Biochemist: How does a binder cover a helical surface where greasy side chains lie among polar ones, beside a charged loop? Our target is the damage-inducible protein DinB from Gammaproteobacteria, and our binder is a nanobody, each numbered sequentially along its chain.

Target: MQFAKAFQYKKWANRNLLDYGEQQFSKLPESDGTFFIRILNHTTVVDSLFISRILGEPEKYRGDNTVETPTLSALRDTMNLNDSWLVHYAESAS

Starting nanobody: EVQLVESGGGLVQPGGSLRLSCVGSGRTLKDYYIGWYRQAPGQEPEFLARIIPGVLITYADSVKGRFTISRDLAKSTVYLQMDYLKPEDTAVYYCNALSAYSPAQAWGQGTQVTVSS

This is the structural model for those sequences.
């Protein structure tokens, strides 16, 4: 129960951060928008590594972020998929 | 439910290349983590590669640098490009889909790859 709730909160928080960023991007210098995206993208990389370990599959990714900065839309899709998977995993582990 | 169909297997000489395709039906592939396994006769199934969207592509050490997984969401297709093929790569190759929203898994029926002179 508490394990799944932590991931549910994380999914909710990530959605709200993305919504806030989408609302604010036209008001920010380009560098602040890029920094915001890259911070959140780092968390998707970390989550993806965690998912790979849960699956018991070898992974050899060497970075903690990507060379390319994704669009906000691409980042949202990735975060939603990873967050949804982690919530499902946590619910089944309870 | 996604249904998966592999294709592109066949006979190839050592050092050659093949591209396998895994076509999904039903829901779009963006809702699944797609990967490839292979199994040679008398061997345990071997994980080869998986795409976790956004960033991570995982490869088994035995194929890293020679095999490349990719996807085309518009065509609902995942590819396994296999280069510098060796006789040891002879196996039935399976694609696999893990749902992000349920415990469901899907497996294709497999495609035979034979590397021989």
């Amino acid at each position: 129960m508490q394990f799944a709730k932590a991931f549910q909160y994380k999914k909710w928080a990530n959605r709200n951060l993305l919504d806030y960023g989408e609302q604010q991007f036209s008001k920010l210098p380009e560098s602040d928008g890029t920094f915001f995206i890259r911070i959140l993208n780092h968390t998707t990389v970390v989550d993806s590594l965690f998912i790979s370990r849960i699956l018991g599959e070898p992974e050899k990714y060497r970075g903690d972020n990507t060379v390319e900065t994704p669009t906000l839309s691409a980042l949202r899709d990735t975060m939603n998929l990873n967050d949804s998977w982690l919530v499902h995993y946590a619910e089944s582990a309870s | 439910e996604v249904q998966l169909v592999e294709s592109g297997g066949g006979l190839v000489q050592p050092g050659g290349s093949l591209r396998l395709s895994c076509v999904g039906s039903g829901r779009t592939l963006k809702d699944y983590y797609i990967g490839w396994y292979r199994q040679a006769p008398g061997q345990e199934p071997e994980f080869l590669a998986r795409i976790i969207p956004g960033v991570l592509i995982t490869y088994a050490d035995s194929v890293k640098g020679r095999f490349t997984i990719s996807r085309d969401l518009a065509k609902s297709t995942v590819y396994l490009q296999m280069d510098y093929l060796k006789p040891e790569d002879t196996a039935v190759y399976y694609c696999n889909a893990l749902s992000a929203y349920s415990p469901a898994q899907a497996w294709g029926q497999g495609t035979q790859v034979t590397v021989s002179s």

Structural biologist: The structures and binding outcomes here are all computed, with nothing measured. Each mutant is built on and compared with the incumbent, the best design so far.

Biochemist: Will the target be bound less tightly after R50D and L56E?

Structural biologist: Yes, far less tightly, by prediction, with no reliable pose. In CDR2, R50 forms a salt bridge to target E57, and L56 rests on target S48, L49 and Y61. Acids plausibly bring repulsion at the first site and a buried charge at the second.

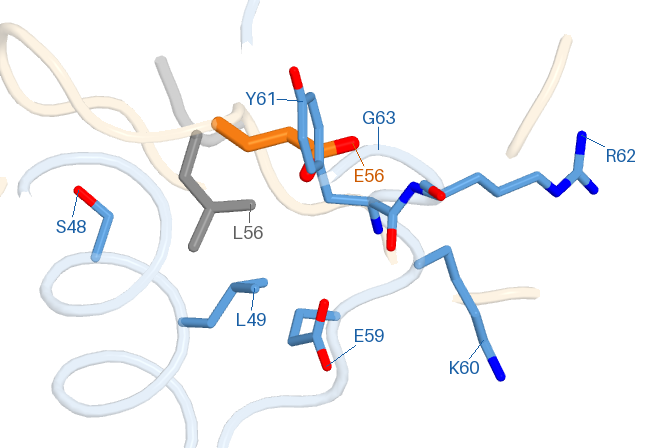
L56E overlaid on the earlier pose near target S48, L49 and Y61, with the old side chain gray, the new orange and target residues blue. Each close-up shows one of several predicted models, with close polar atoms joined by dashes; only those that persist from model to model count as bonds in the text.

Biochemist: Does Y33N, in CDR1, bind more tightly than the incumbent?

Structural biologist: No, about as tightly in the model. The tyrosine covers target I51, L81 and W85 and hydrogen-bonds to N82 and the L81 backbone. Asparagine only touches L81, but new contacts may compensate: binder P53 makes a backbone hydrogen bond to target T78, and binder P103 reaches target S92. Y33 stays.

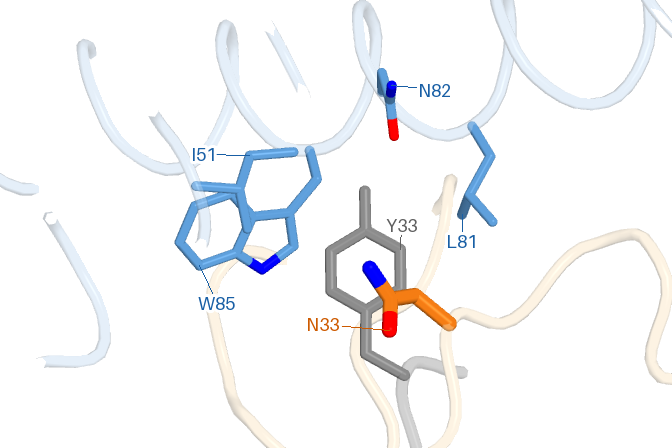
Y33N beside target I51, L81, N82 and W85.

Biochemist: Might P53R be expected to bind more poorly?

Structural biologist: Yes, much poorer binding is expected, and no convincing complex emerges. This CDR2 proline lies against target L81, where a long, charged arginine is probably hard to accommodate.

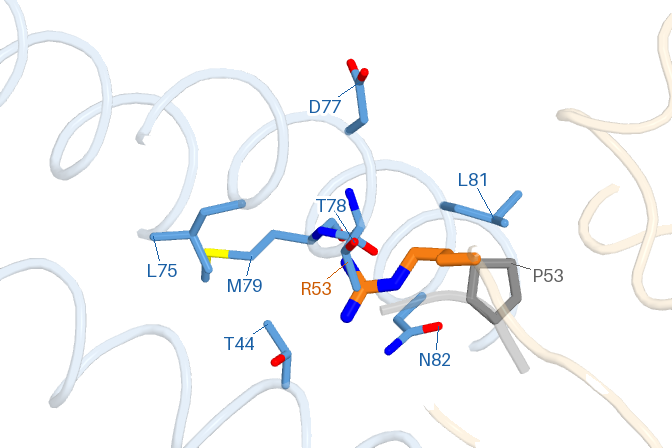
P53R overlaid on the earlier pose near target T78, L81 and N82.

Biochemist: Briefly, L98M with A100V, in CDR3?

Structural biologist: They severely impair predicted binding, leaving the pose uncertain. L98 contacts target L55, while A100 sits on target L81 and makes a backbone-to-backbone hydrogen bond with W85. Valine might crowd that close approach, but methionine could also be responsible.

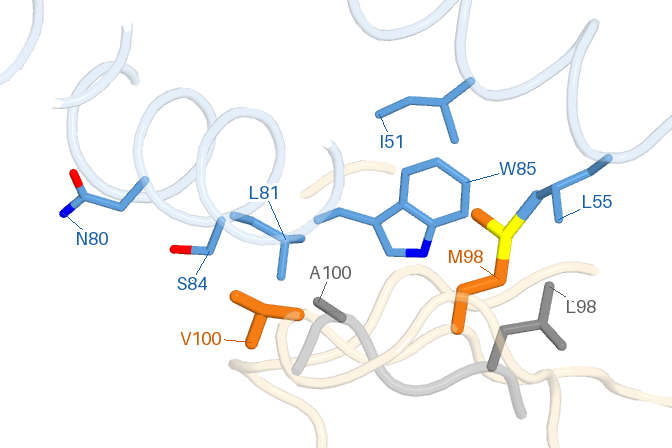
L98M and A100V near target L55, L81 and W85.

Biochemist: With R50N alone, is binding increased, decreased or unchanged?

Structural biologist: Sharply decreased, the model says, and it finds no dependable pose. Asparagine is short and neutral, so it cannot replace the salt bridge to target E57. This single change suggests that arginine's charge, reach or both matter.

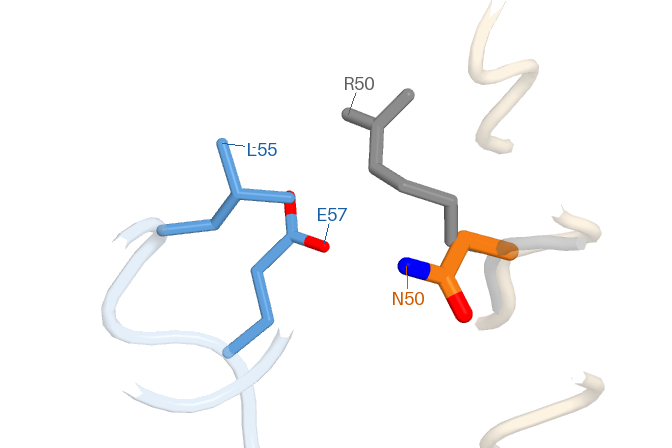
R50N overlaid on the earlier pose near target L55 and E57.

Biochemist: How do K30G and A100L affect the bound state?

Structural biologist: It is predicted to be greatly destabilised, with no trustworthy placement. K30, in CDR1, only grazes target L81. Bulk at binder position 100 is again suspect, although glycine could also loosen CDR1.

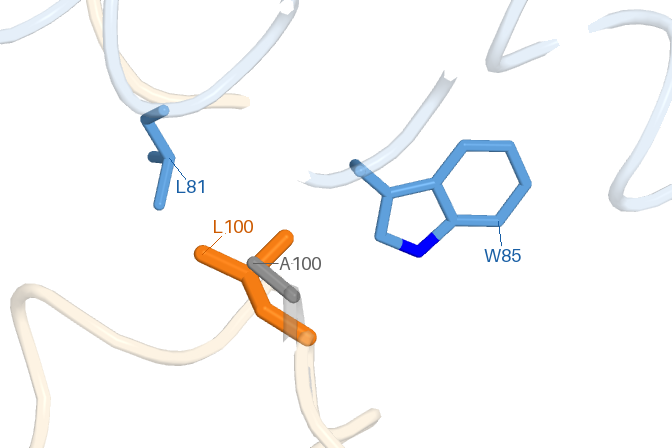
A100L beside target L81 and W85.

Biochemist: Will the target be held less tightly after Y33F and I52M?

Structural biologist: No, more tightly in the prediction, making this the incumbent. F33 gives up the hydroxyl's hydrogen bonds but still covers target I51, L81 and W85. M52, in CDR2, meets target S48 and I51 as isoleucine does. Binder G54 and Y101 gain hydrogen bonds to target T78 and N80, respectively, while binder V55 leaves target V45. The fit may be better, but neither change can be credited alone.

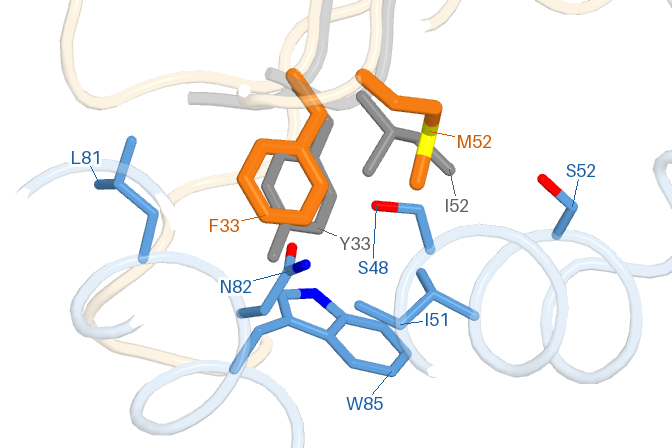
Y33F and I52M among target S48, I51, L81 and W85.

Biochemist: Does P53T with G54L bind more tightly than that?

Structural biologist: No, predicted binding is about equal, so neither is kept. P53 now touches target T78, L81 and N82, whereas threonine retains only T78. L54 trades glycine's backbone hydrogen bond to T78 for nonpolar contact with target A74. Gains and losses may cancel.

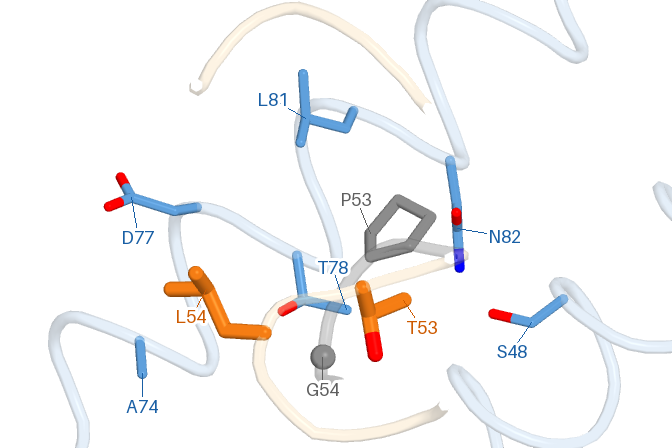
P53T and G54L near target A74, T78, L81 and N82.

Biochemist: Might T58S, in CDR2, be expected to bind more poorly?

Structural biologist: Yes, poorer binding is expected. Threonine lies against target E59, and serine hydrogen-bonds to it instead. An exposed hydrogen bond competes with water, so it may not repay the loss of the methyl group.

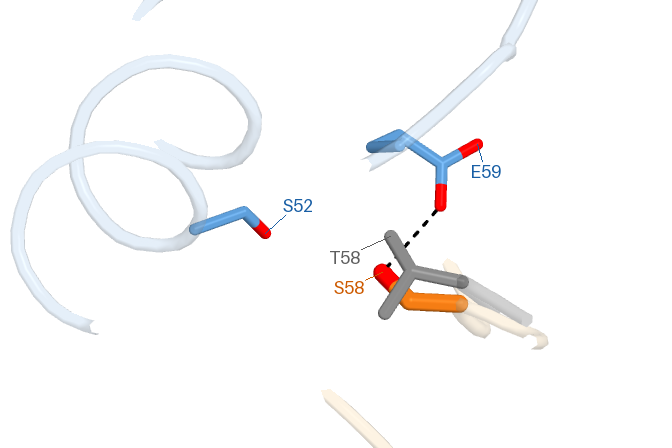
T58S beside target S52 and E59.

Biochemist: And G54N with Y59F, also in CDR2?

Structural biologist: They impair modelled binding. N54 hydrogen-bonds to target T44 and S48 and touches T78, but the backbone bond to T78 goes. Binder Y59 has a backbone hydrogen bond to target E59, whereas F59 merely brushes P58 and E59. The new bonds apparently fail to offset the losses.

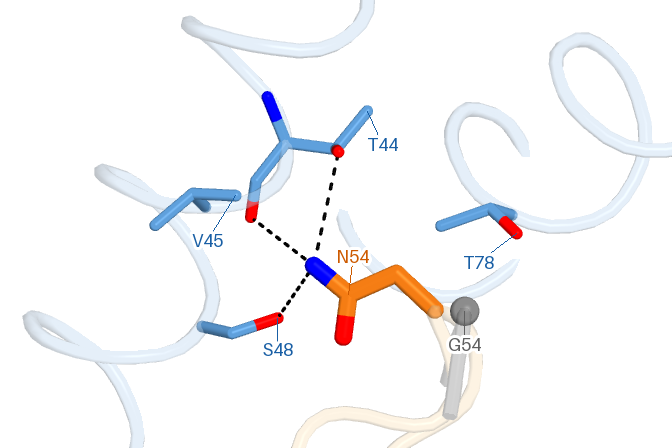
G54N among target T44, S48 and T78.

Biochemist: Is binding increased, decreased or unchanged by P53G?

Structural biologist: Increased, by prediction, and this becomes the incumbent. Glycine scarcely touches target T78 and L81, and binder F33 loses target I51. However, binder V55 gains contact with target P70 and a backbone hydrogen bond to T78, and framework F47 settles on target P58. Removing the proline ring may let CDR2 seat itself better.

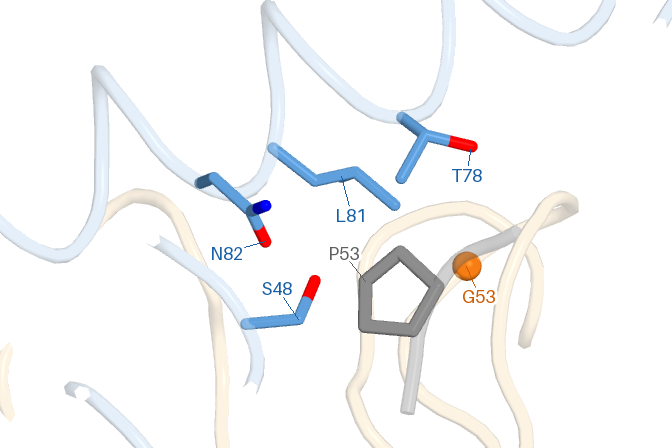
P53G near target T78, L81 and N82.

Biochemist: What is the impact of M52V on the bound state?

Structural biologist: It is strongly destabilised in the model, which offers no credible pose. Methionine spans target S48 and I51, as the original isoleucine does. Valine is smaller than both and may fall short.

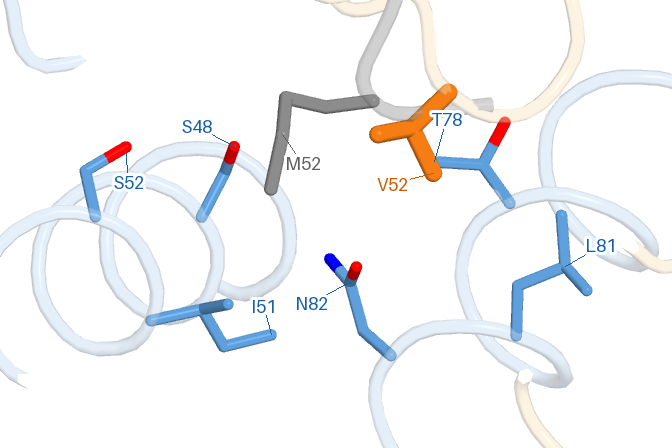
M52V beside target S48, I51 and S52.

Biochemist: Will the target be bound less tightly after G53P and L56Y?

Structural biologist: Yes, far less tightly, as computed. Proline again presses on target T78 and L81, and binder V55 loses P70 and its bond to T78. Y56 keeps target S48 and Y61 but misses L49. The drop exceeds what restoring proline should cost, suggesting that the larger aromatic fits poorly too.

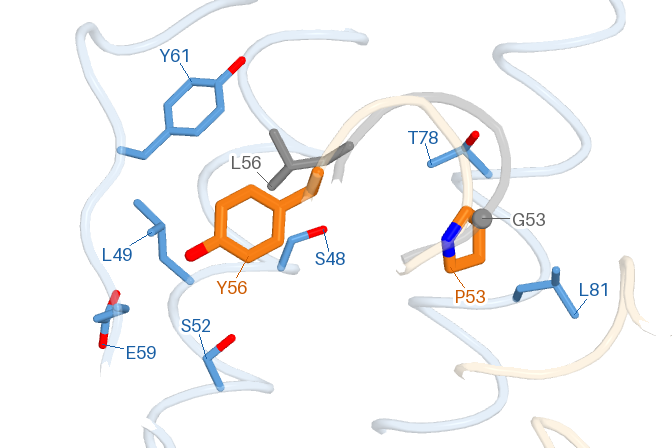
G53P and L56Y near target S48, L49, Y61, T78 and L81.

Biochemist: Does K30I with A100P bind more tightly than the incumbent?

Structural biologist: No, much less tightly in the model. I30, like lysine, hardly reaches target L81. P100 still contacts L81 but loses the backbone bond to W85, plausibly because proline has no amide hydrogen to donate. Binder V55 also loses target P70 and its bond to T78. The paired changes leave the cause uncertain.

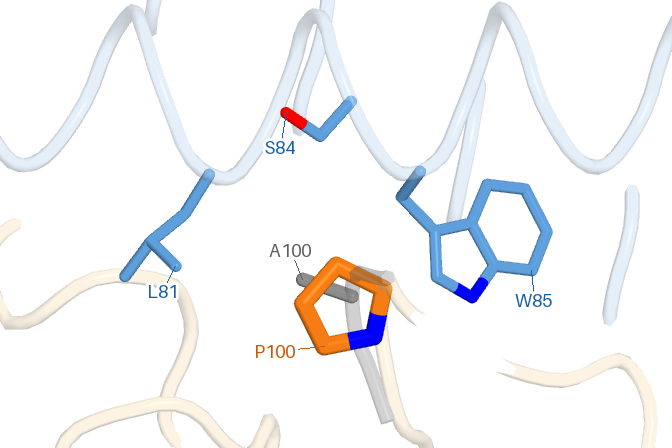
A100P beside target L81, S84 and W85.

Biochemist: Might F33L be expected to bind more poorly?

Structural biologist: Yes, far poorer binding is expected. Leucine keeps target L81 but loses W85, which binder L98 picks up. Binder V55 loses its bond to target T78, and binder L56 leaves target S48. Asparagine also lacks the W85 contact yet is tolerated in the starting design, so losing the ring cannot be the whole explanation.

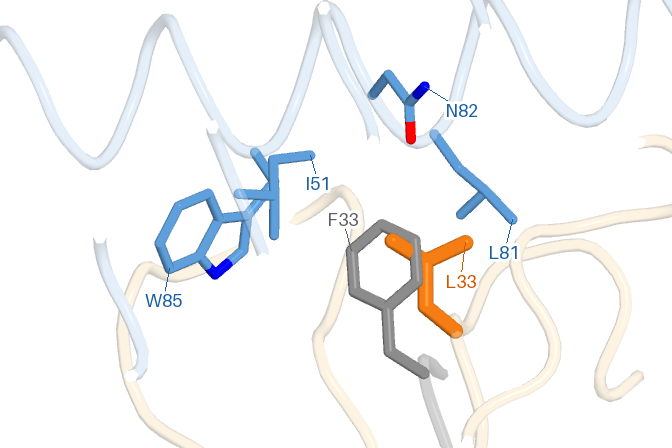
F33L near target I51, L81 and W85.

Biochemist: Briefly, G54S with L98I, and binding?

Structural biologist: They improve it, by prediction, and both are kept. S54 preserves the backbone bond to target T78 and adds contact with A74, a combination that neither leucine nor asparagine achieves. I98 takes over leucine's contact with target L55, while framework D61 loses its salt bridge to target K60. Either change could supply the gain.

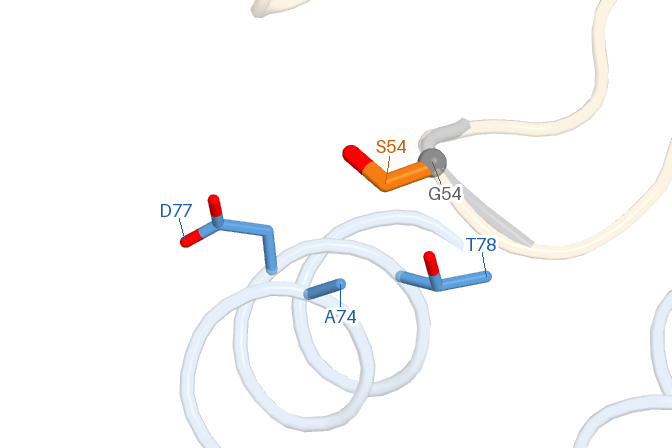
G54S beside target A74, D77 and T78.

Biochemist: Which design comes out best overall?

Structural biologist: That one, carrying Y33F, I52M, P53G, G54S and L98I. It is predicted to bind far better than the start, with a confidently modelled interface.

Final nanobody: EVQLVESGGGLVQPGGSLRLSCVGSGRTLKDYFIGWYRQAPGQEPEFLARIMGSVLITYADSVKGRFTISRDLAKSTVYLQMDYLKPEDTAVYYCNAISAYSPAQAWGQGTQVTVSS

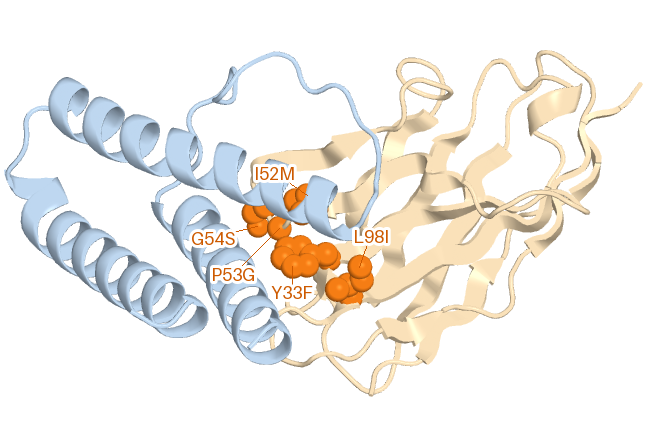
The final complex, with the target pale blue, the binder pale orange and side chains that differ from the start as orange spheres.

Biochemist: So what does this target want from a binder?

Structural biologist: The predictions favor binder R50 paired with target E57, supported by framework Y37 and F47, and T58 against target E59. On the helices they favor well-sized nonpolar side chains: binder F33 on target L81 and W85, M52 on S48 and I51, L56 on S48, L49 and Y61, and I98 on L55. Small binder residues appear useful where the backbone approaches closely: G53 and S54, with S54 and V55 bonding to target T78, and A100 bonding to W85.

They argue against replacing binder R50, and against leucine at 33, valine at 52, arginine at 53 and serine at 58. Acidic or aromatic residues at 56 and anything larger than alanine at 100 also look unfavorable, though that evidence comes from paired changes.